A binder for this site on a Rhodococcus peptidyl-prolyl cis-trans isomerase faces a mixed surface: aromatic and aliphatic side chains lie beside charged groups and exposed backbone, which need partners when they lose their water. Here the binder is a nanobody, and both chains are numbered sequentially. All structures and changes in binding come from a computational model that scores predicted interfaces, not from measurement.

Target: MLSRKNLLRSVPLALAAVTALTLTGCGSDSASDESTPDASLSAGDLNVQFNGDEPPTLTLPADKPDLAETKITVVAKGDGATVGPNDQVTLEYQGTSWDTGEIFDQSYGRAPATFAPSQVIPGFAQALVGQQVGSKVLAEIPPKDAYGPAGSGSELAGQTLVFLVDIKSVN

Starting nanobody, the first running best: QVQLVESGGGLVRTGGSLRLSCAASGSSFRILYAKWYRQAPGLQREWIATIGRYGNANYASSVEGRFTGSRENEETVYLYLNNLEPEDTAVYYCEVKFILYRYSYWGQGTQVTVSS

Backbone model:
């Protein structure tokens, strides 16, 4: 006689298909010694290449877009834990100003950064929340989601920023 | 967690000098700017200096020419107080904005007392 039945209805979870991350090299079956980039994206004159532990390479079009809102592009999708807004995320980043064409800050050559997405500027937080660990992300961030309009008290005010982000872990 | 510590306050005679420091720890990001404020008893907090990321600084007219802000490194900001007057007696505070962090951080304050 069964003393107890813990009835767990089989509830099929309708999961959105998660695209598998394919960061491995070229599809050749030959023993190629070619070094394969970690992930890349080309969209017109915008080119992005992640280079593992080395700094990513970014080429920006001369024509800066007039962004109404932060634009997030997933260059490579990870398969790890999902980043929440108050989780401690560890990542590598490179920040480039579209207005000057120069890198204004990056973690490469230093140490990975660790923080909660709720602690950072809104456009950077948007690149993180909901992403899986292992994802490589491009964020194009207008001033309203970064340092505000020109004249608002920051050296980066009025600038459109481009971040390349490599999400390493979440706690 | 990010912590800011002001130091270098004390008692000094009129005409004397002090160096205040604001040291940051626990941030993954570099300092974007630091601001110095002071608050005398019974008065509102007054902005006195801003030091930018590259060490460029600007000052309130009440202290311009006597106070100098600088950065030693990515973690420490100074305010040199020269030719101090009794009216400079106040608690001095630093406010630090780190690059990428949304909010500023404040120290606990350091007392400066200028005697006649």
């Amino acid at each position: 006689m069964l003393s107890r039945k813990n009835l767990l209805r089989s509830v099929p979870l309708a999961l959105a298909a998660v695209t598998a991350l394919t960061l491995t090299g070229c599809g050749s079956d030959s023993a190629s010694d070619e070094s394969t980039p970690d992930a890349s994206l080309s969209a017109g004159d915008l080119n992005v290449q992640f280079n593992g532990d080395e700094p990513p390479t970014l080429t920006l079009p001369a024509d800066k877009p007039d962004l109404a809102e932060t634009k997030i592009t997933v260059v490579a999708k990870g398969d790890g834990a999902t980043v929440g807004p108050n989780d401690q995320v560890t990542l590598e980043y490179q920040g480039t100003s579209w207005d000057t064409g120069e890198i204004f800050d990056q973690s490469y050559g230093r140490a990975p950064a660790t923080f909660a997405p709720s602690q950072v500027i809104p456009g950077f937080a948007q690149a993180l929340v909901g992403q899986q660990v292992g994802s490589k992300v491009l964020a194009e961030i207008p001033p309203k989601d970064a340092y505000g309009p020109a004249g608002s008290g920051s050296e980066l005010a009025g600038q459109t920023l481009v971040f390349l982000v490599d999400i390493k872990s979440v706690n | 967690q990010v912590q800011l510590v002001e130091s270098g306050g004390g008692l000094v005679r009129t005409g004397g000098s002090l160096r205040l420091s604001c040291a940051a720890s626990g941030s993954s990001f570099r300092i974007l700017y630091a601001k110095w404020y002071r608050q005398a008893p019974g008065l509102q907090r007054e902005w006195i200096a801003t030091i930018g990321r590259y060490g460029n600084a600007n000052y309130a007219s009440s202290v311009e020419g006597r106070f100098t802000g600088s950065r030693e490194n990515e973690e420490t900001v100074y305010l040199y107080l020269n030719n101090l007057e009794p009216e400079d007696t106040a608690v001095y505070y630093c406010e630090v904005k780190f690059i990428l962090y949304r909010y500023s951080y404040w120290g606990q304050g350091t007392q400066v007392t200028v005697s006649s």

The first design changes L to E at position 100 in CDR3. The leucine nestles among target Y93, I121, F124 and F163, while its backbone hydrogen-bonds to I121 and Y147. The modelled interface deteriorates sharply. No reliable pose emerges, probably because burying a carboxylate in this hydrophobic pocket is costly.

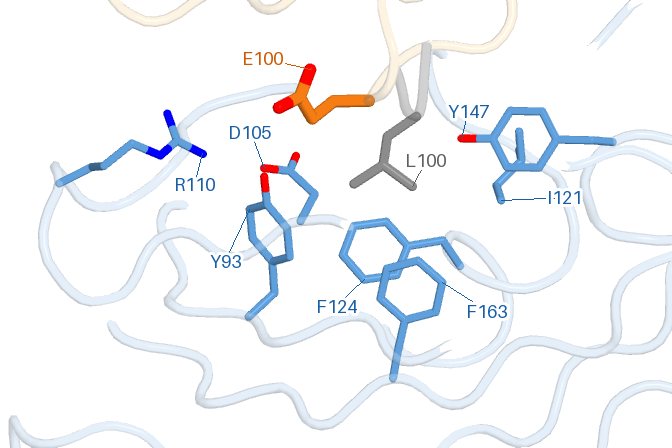
L to E at position 100, overlaid on the earlier pose, with the old side chain gray, the new orange, and target residues including Y93 and F124 blue. Each close-up shows one of several predicted models, with close polar atoms joined by dashes; the text counts only contacts that most of the models share.

Next come F to N at position 29 in CDR1 and N to K at position 56 in CDR2. The phenylalanine lies against target Y93, A113, F115 and V120; the asparagine grazes E155. The prediction is essentially unchanged. Binder N29 finds no steady partner, but new contacts from binder L32 and L100 may compensate.

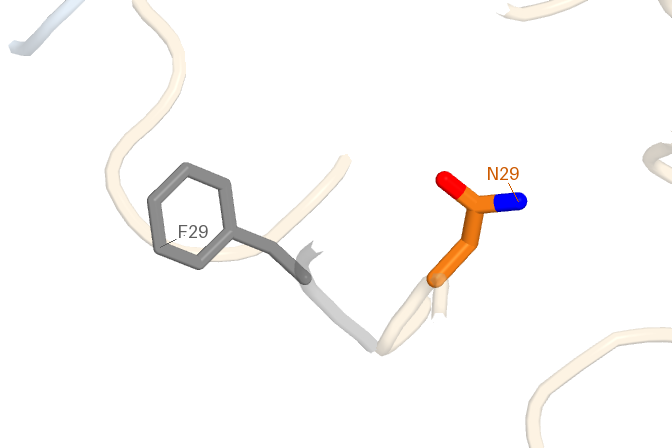
F to N at position 29, with the old binder overlaid on the new pose.

S to M at position 28 is paired with Y to K at position 103. The serine touches target A113 and hydrogen-bonds to the T114 backbone; the tyrosine brushes S118 and Q119. This design comes out level. Methionine meets target A111 instead and lysine has no steady contact, suggesting neither original side chain is essential.

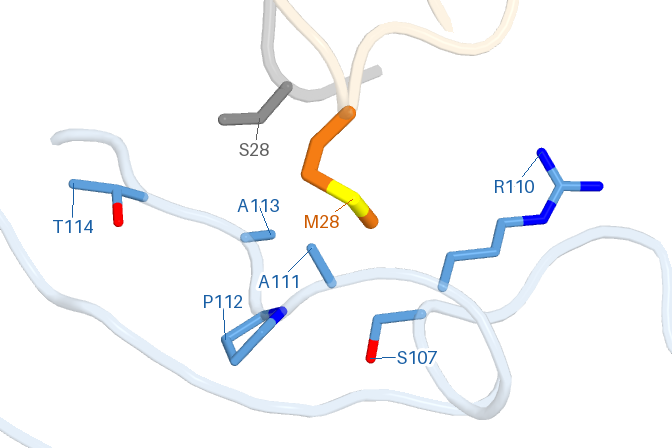
S to M at position 28, near target A111, A113 and T114.

Another design combines I to E at position 99, which rests on target F104 and D105, with L to V at position 100 in the pocket. It is expected to be a much weaker binder. Valine keeps the backbone bonds and glutamate hydrogen-bonds to target Y147. An acid near target D105, or a less filled pocket, could be responsible.

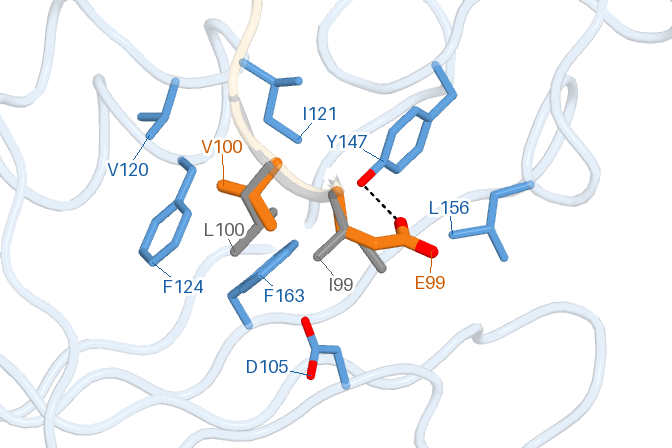
I to E at position 99 and L to V at position 100, with target D105, F124 and Y147.

G to N at position 52 accompanies R to K at position 102. The glycine skims target E155; the arginine contacts V120 and bonds to the Q119 and V120 backbones. The modelled interface improves, and both replacements enter the running best. Asparagine hydrogen-bonds to target E155, lysine reaches the target S118 backbone, and binder R53 gains a salt bridge to target E102. These polar links may explain the gain, though neither replacement can be credited alone.

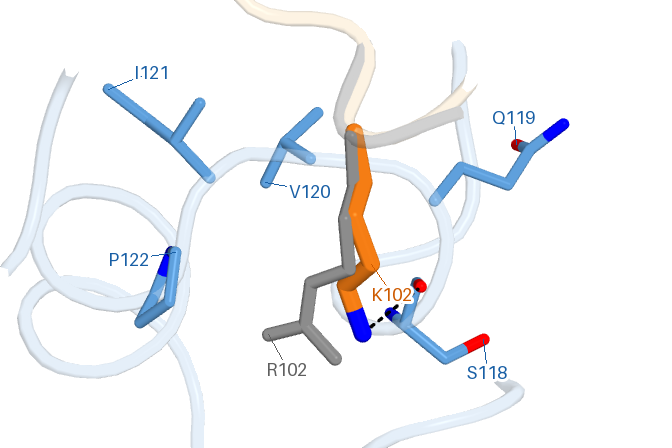
R to K at position 102, beside target S118, Q119 and V120.

F to I at position 29 and Y to N at position 54 remove two rings, the first against the target patch around Y93 and F115, the second against E155. The score hardly moves. The pose shifts and isoleucine makes no steady contact, but binder S28 and L100 now meet target F115, perhaps offsetting the loss.

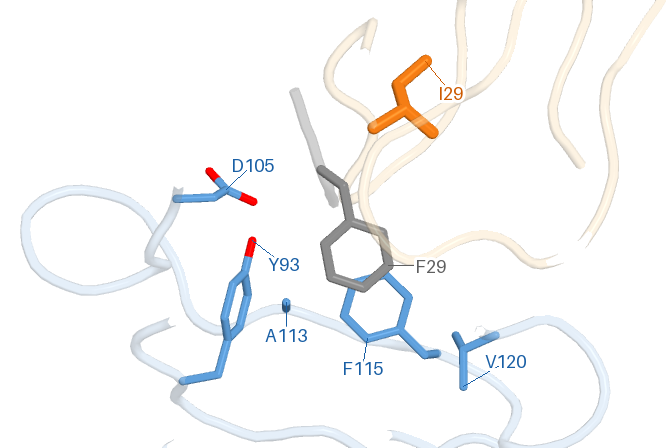
F to I at position 29, with target Y93, A113 and F115.

In CDR3, I to Q at position 99 joins Y to M at position 101. The isoleucine touches target F104 and D105, the tyrosine Q119. The design comes out behind in the prediction. Methionine still meets target Q119, but glutamine loses F104, and some CDR1 contacts disappear. Reduced nonpolar contact is a plausible cause.

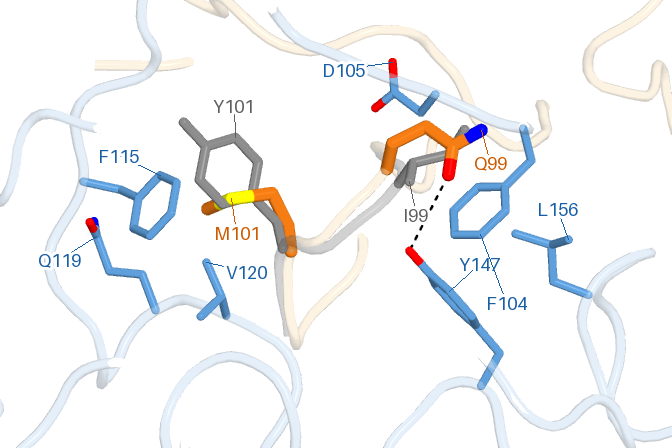
I to Q at position 99 and Y to M at position 101, with target F104, D105 and Q119.

Y to L at position 54, beside target E155, comes with K to R at position 102, where lysine bonds to the target S118 backbone. The prediction stays about level. That bond disappears, as does the one from binder N52 to target E155, so these bonds alone may not explain the earlier gain.

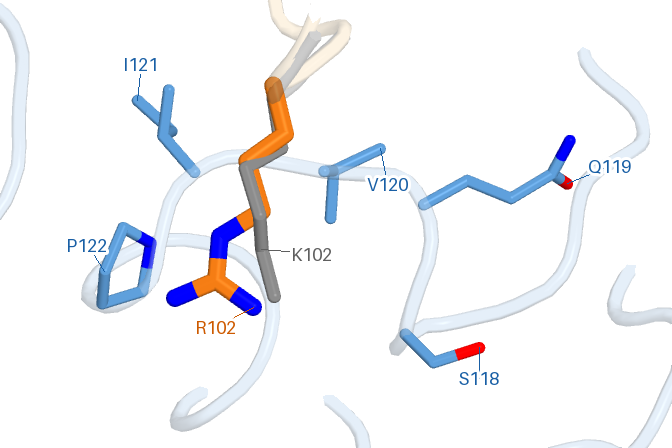
K to R at position 102, along target S118 to P122.

L to R at position 100 exchanges the leucine in the target's aromatic pocket for a long cation. By the score, this design is far inferior. Arginine hydrogen-bonds to target Y93 and forms a salt bridge with D105, but loses F163, and CDR1 sheds contacts. The new bonds probably cannot repay the cost of burying a charge.

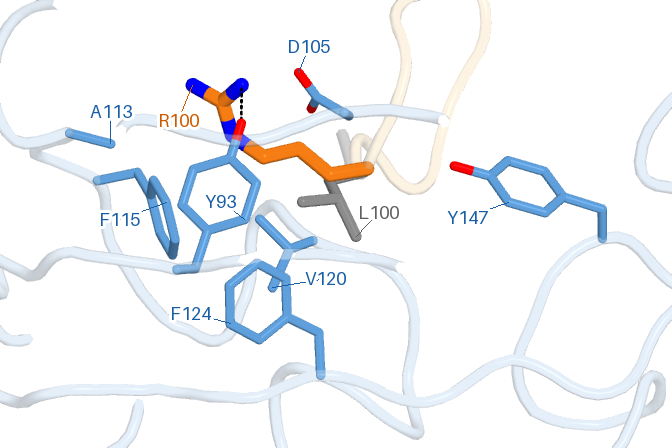
L to R at position 100, among target Y93, D105 and F124.

The next design makes S to T at position 28, beside target R110, A113 and T114, and I to E at position 99, over F104 and D105. The modelled interface deteriorates greatly. Threonine preserves most of serine's contacts, while glutamate sits close to the negative target D105. Repulsion is the likely cause, since both designs containing this glutamate fare badly.

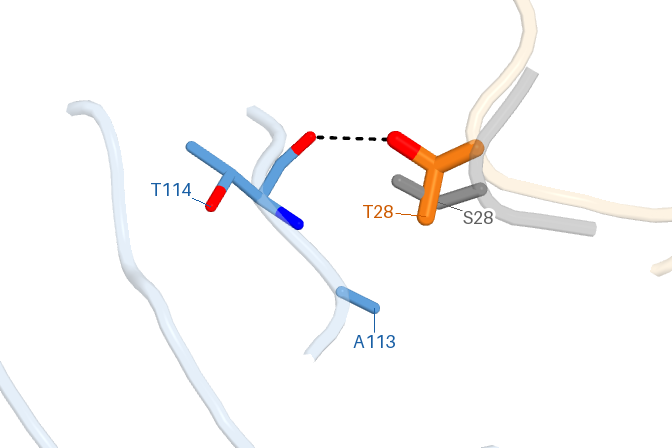
S to T at position 28, beside target A113 and T114.

I to Y at position 99 alters the same contact with target F104 and D105. This design is expected to be a stronger binder and becomes the running best. Tyrosine keeps both partners, perhaps covering them better with its broad ring. The pose also shifts: binder R30 gains a hydrogen bond to target Y93, while binder F29 leaves target Y93 and F115.

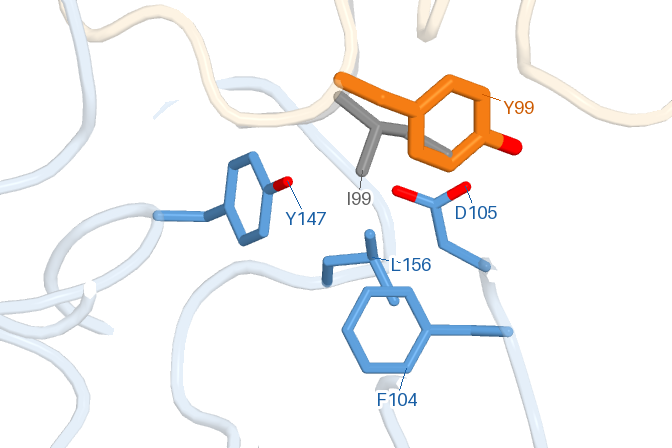
I to Y at position 99, with target F104 and D105.

F to V at position 29 changes a residue that now has no steady target contact. The design comes out ahead in the prediction, and valine is carried forward. It has no steady partner either, but binder S27 gains a bond to the target T114 backbone and binder S28 regains target A113. In this pose, a smaller side chain may let CDR1 settle closer.

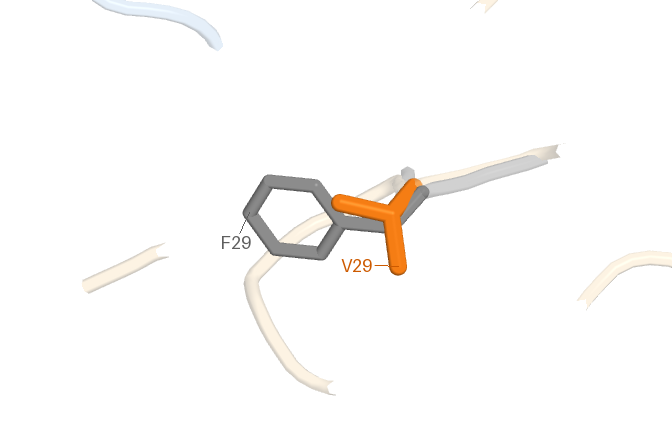
F to V at position 29, with no target residue near enough to draw.

L to V at position 100 now appears alone, shortening a side chain that touches target Y93, F115, I121, F124 and F163. The modelled interface holds steady, and leucine stays. Valine retains the backbone bonds and much of the hydrophobic contact. This further implicates glutamate in their earlier pairing, although the surrounding binder has since changed.

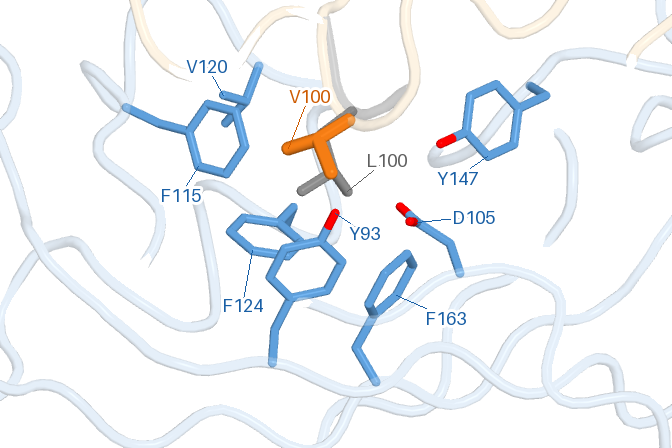
L to V at position 100, among target Y93, F115, V120 and F124.

Y to L at position 54 removes a tyrosine that hydrogen-bonds to target E102 and leans on E155. The design ties with the running best in the prediction. Leucine makes no steady contact, suggesting that the tyrosine's interactions contribute little overall.

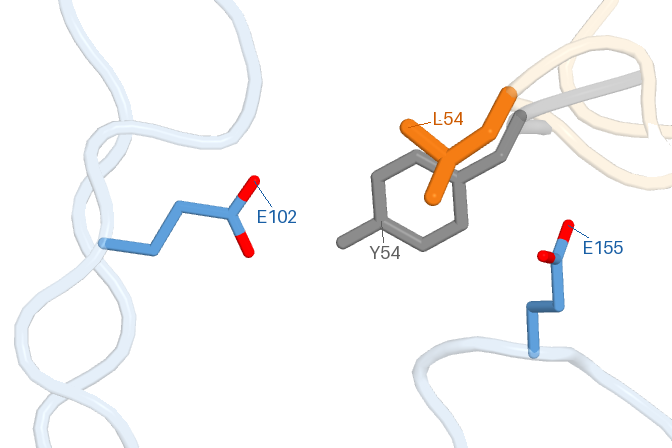
Y to L at position 54, near target E102 and E155.

In CDR1, Y to K at position 33 replaces a ring lying against target G153 and S154. Predicted binding is much the same. Lysine hydrogen-bonds to the target G153 backbone, apparently an even trade.

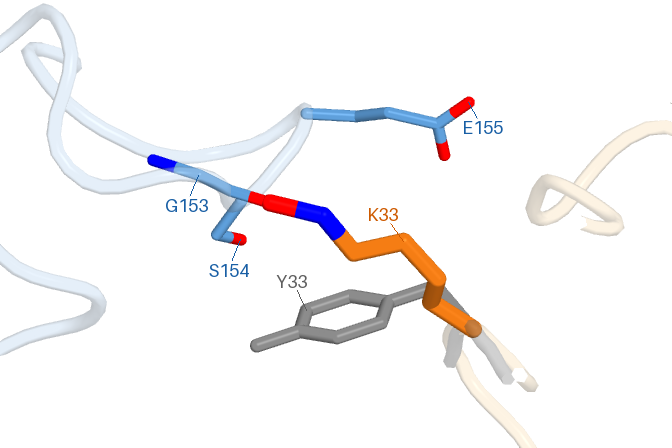
Y to K at position 33, beside target G153 and S154.

Y to A at position 99 trims the ring over target F104 and D105 to a methyl group. The design falls far behind in the prediction. Alanine loses target F104 and only grazes D105, F115 and Y147, which suggests that this position needs bulk.

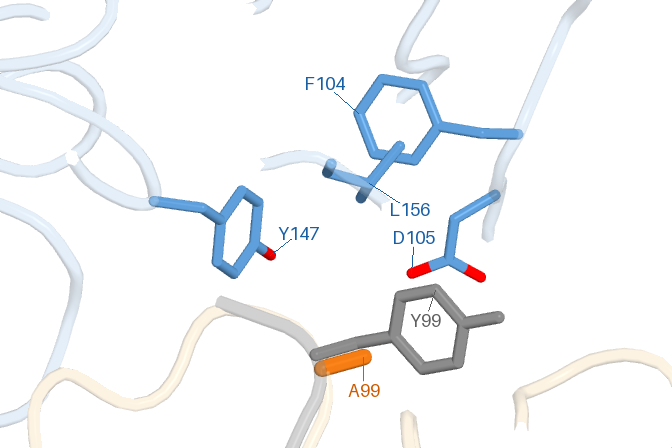
Y to A at position 99, with target F104, D105 and Y147.

K to L at position 102 replaces a lysine that bonds to the target S118 backbone and runs along Q119 to I121. By the score, the design is neither superior nor inferior. Leucine keeps the backbone bond to target Q119 and reaches P122, so nonpolar contact may substitute for the lost polar link.

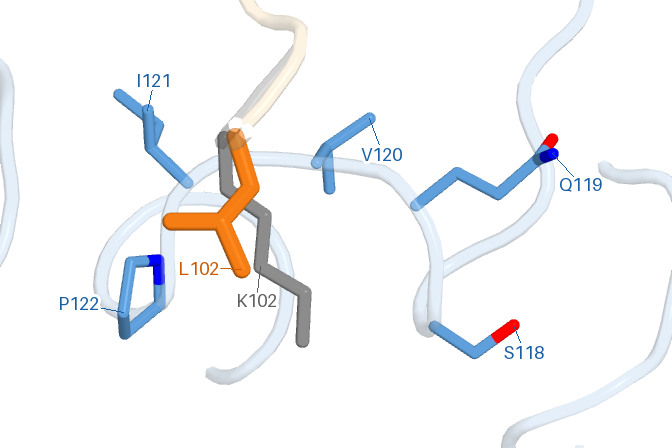
K to L at position 102, along target S118 to P122.

The overall best design carries F to V at position 29, G to N at position 52, I to Y at position 99 and R to K at position 102. It is expected to be a much stronger binder than the start, and its interface is predicted with confidence.

Final nanobody: QVQLVESGGGLVRTGGSLRLSCAASGSSVRILYAKWYRQAPGLQREWIATINRYGNANYASSVEGRFTGSRENEETVYLYLNNLEPEDTAVYYCEVKFYLYKYSYWGQGTQVTVSS

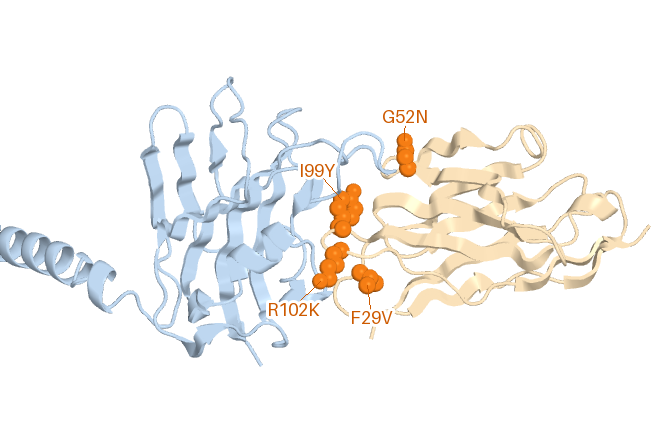
The final complex, with the target pale blue, the binder pale orange and the side chains that differ from the start as orange spheres.

The predictions favor an interface carried by CDR3. Binder position 100 suits an aliphatic residue, leucine or valine, in the target's aromatic pocket, with its backbone bonded to target I121 and Y147. Position 99 favors a large, uncharged side chain over target F104 and D105, tyrosine being the best tried. Position 102 keeps its backbone bond to target Q119 with lysine, arginine or leucine.

Around this core, the favored design pairs binder R30 and R53 with target D105 and E102, though neither arginine is varied. Valine is preferred to phenylalanine at position 29 once tyrosine occupies 99, asparagine at 52 is supported only as part of a pair, and positions 33 and 54 tolerate change. The predictions argue against either charge at position 100, even with a salt bridge available, and against a very small or, probably, an acidic side chain at position 99.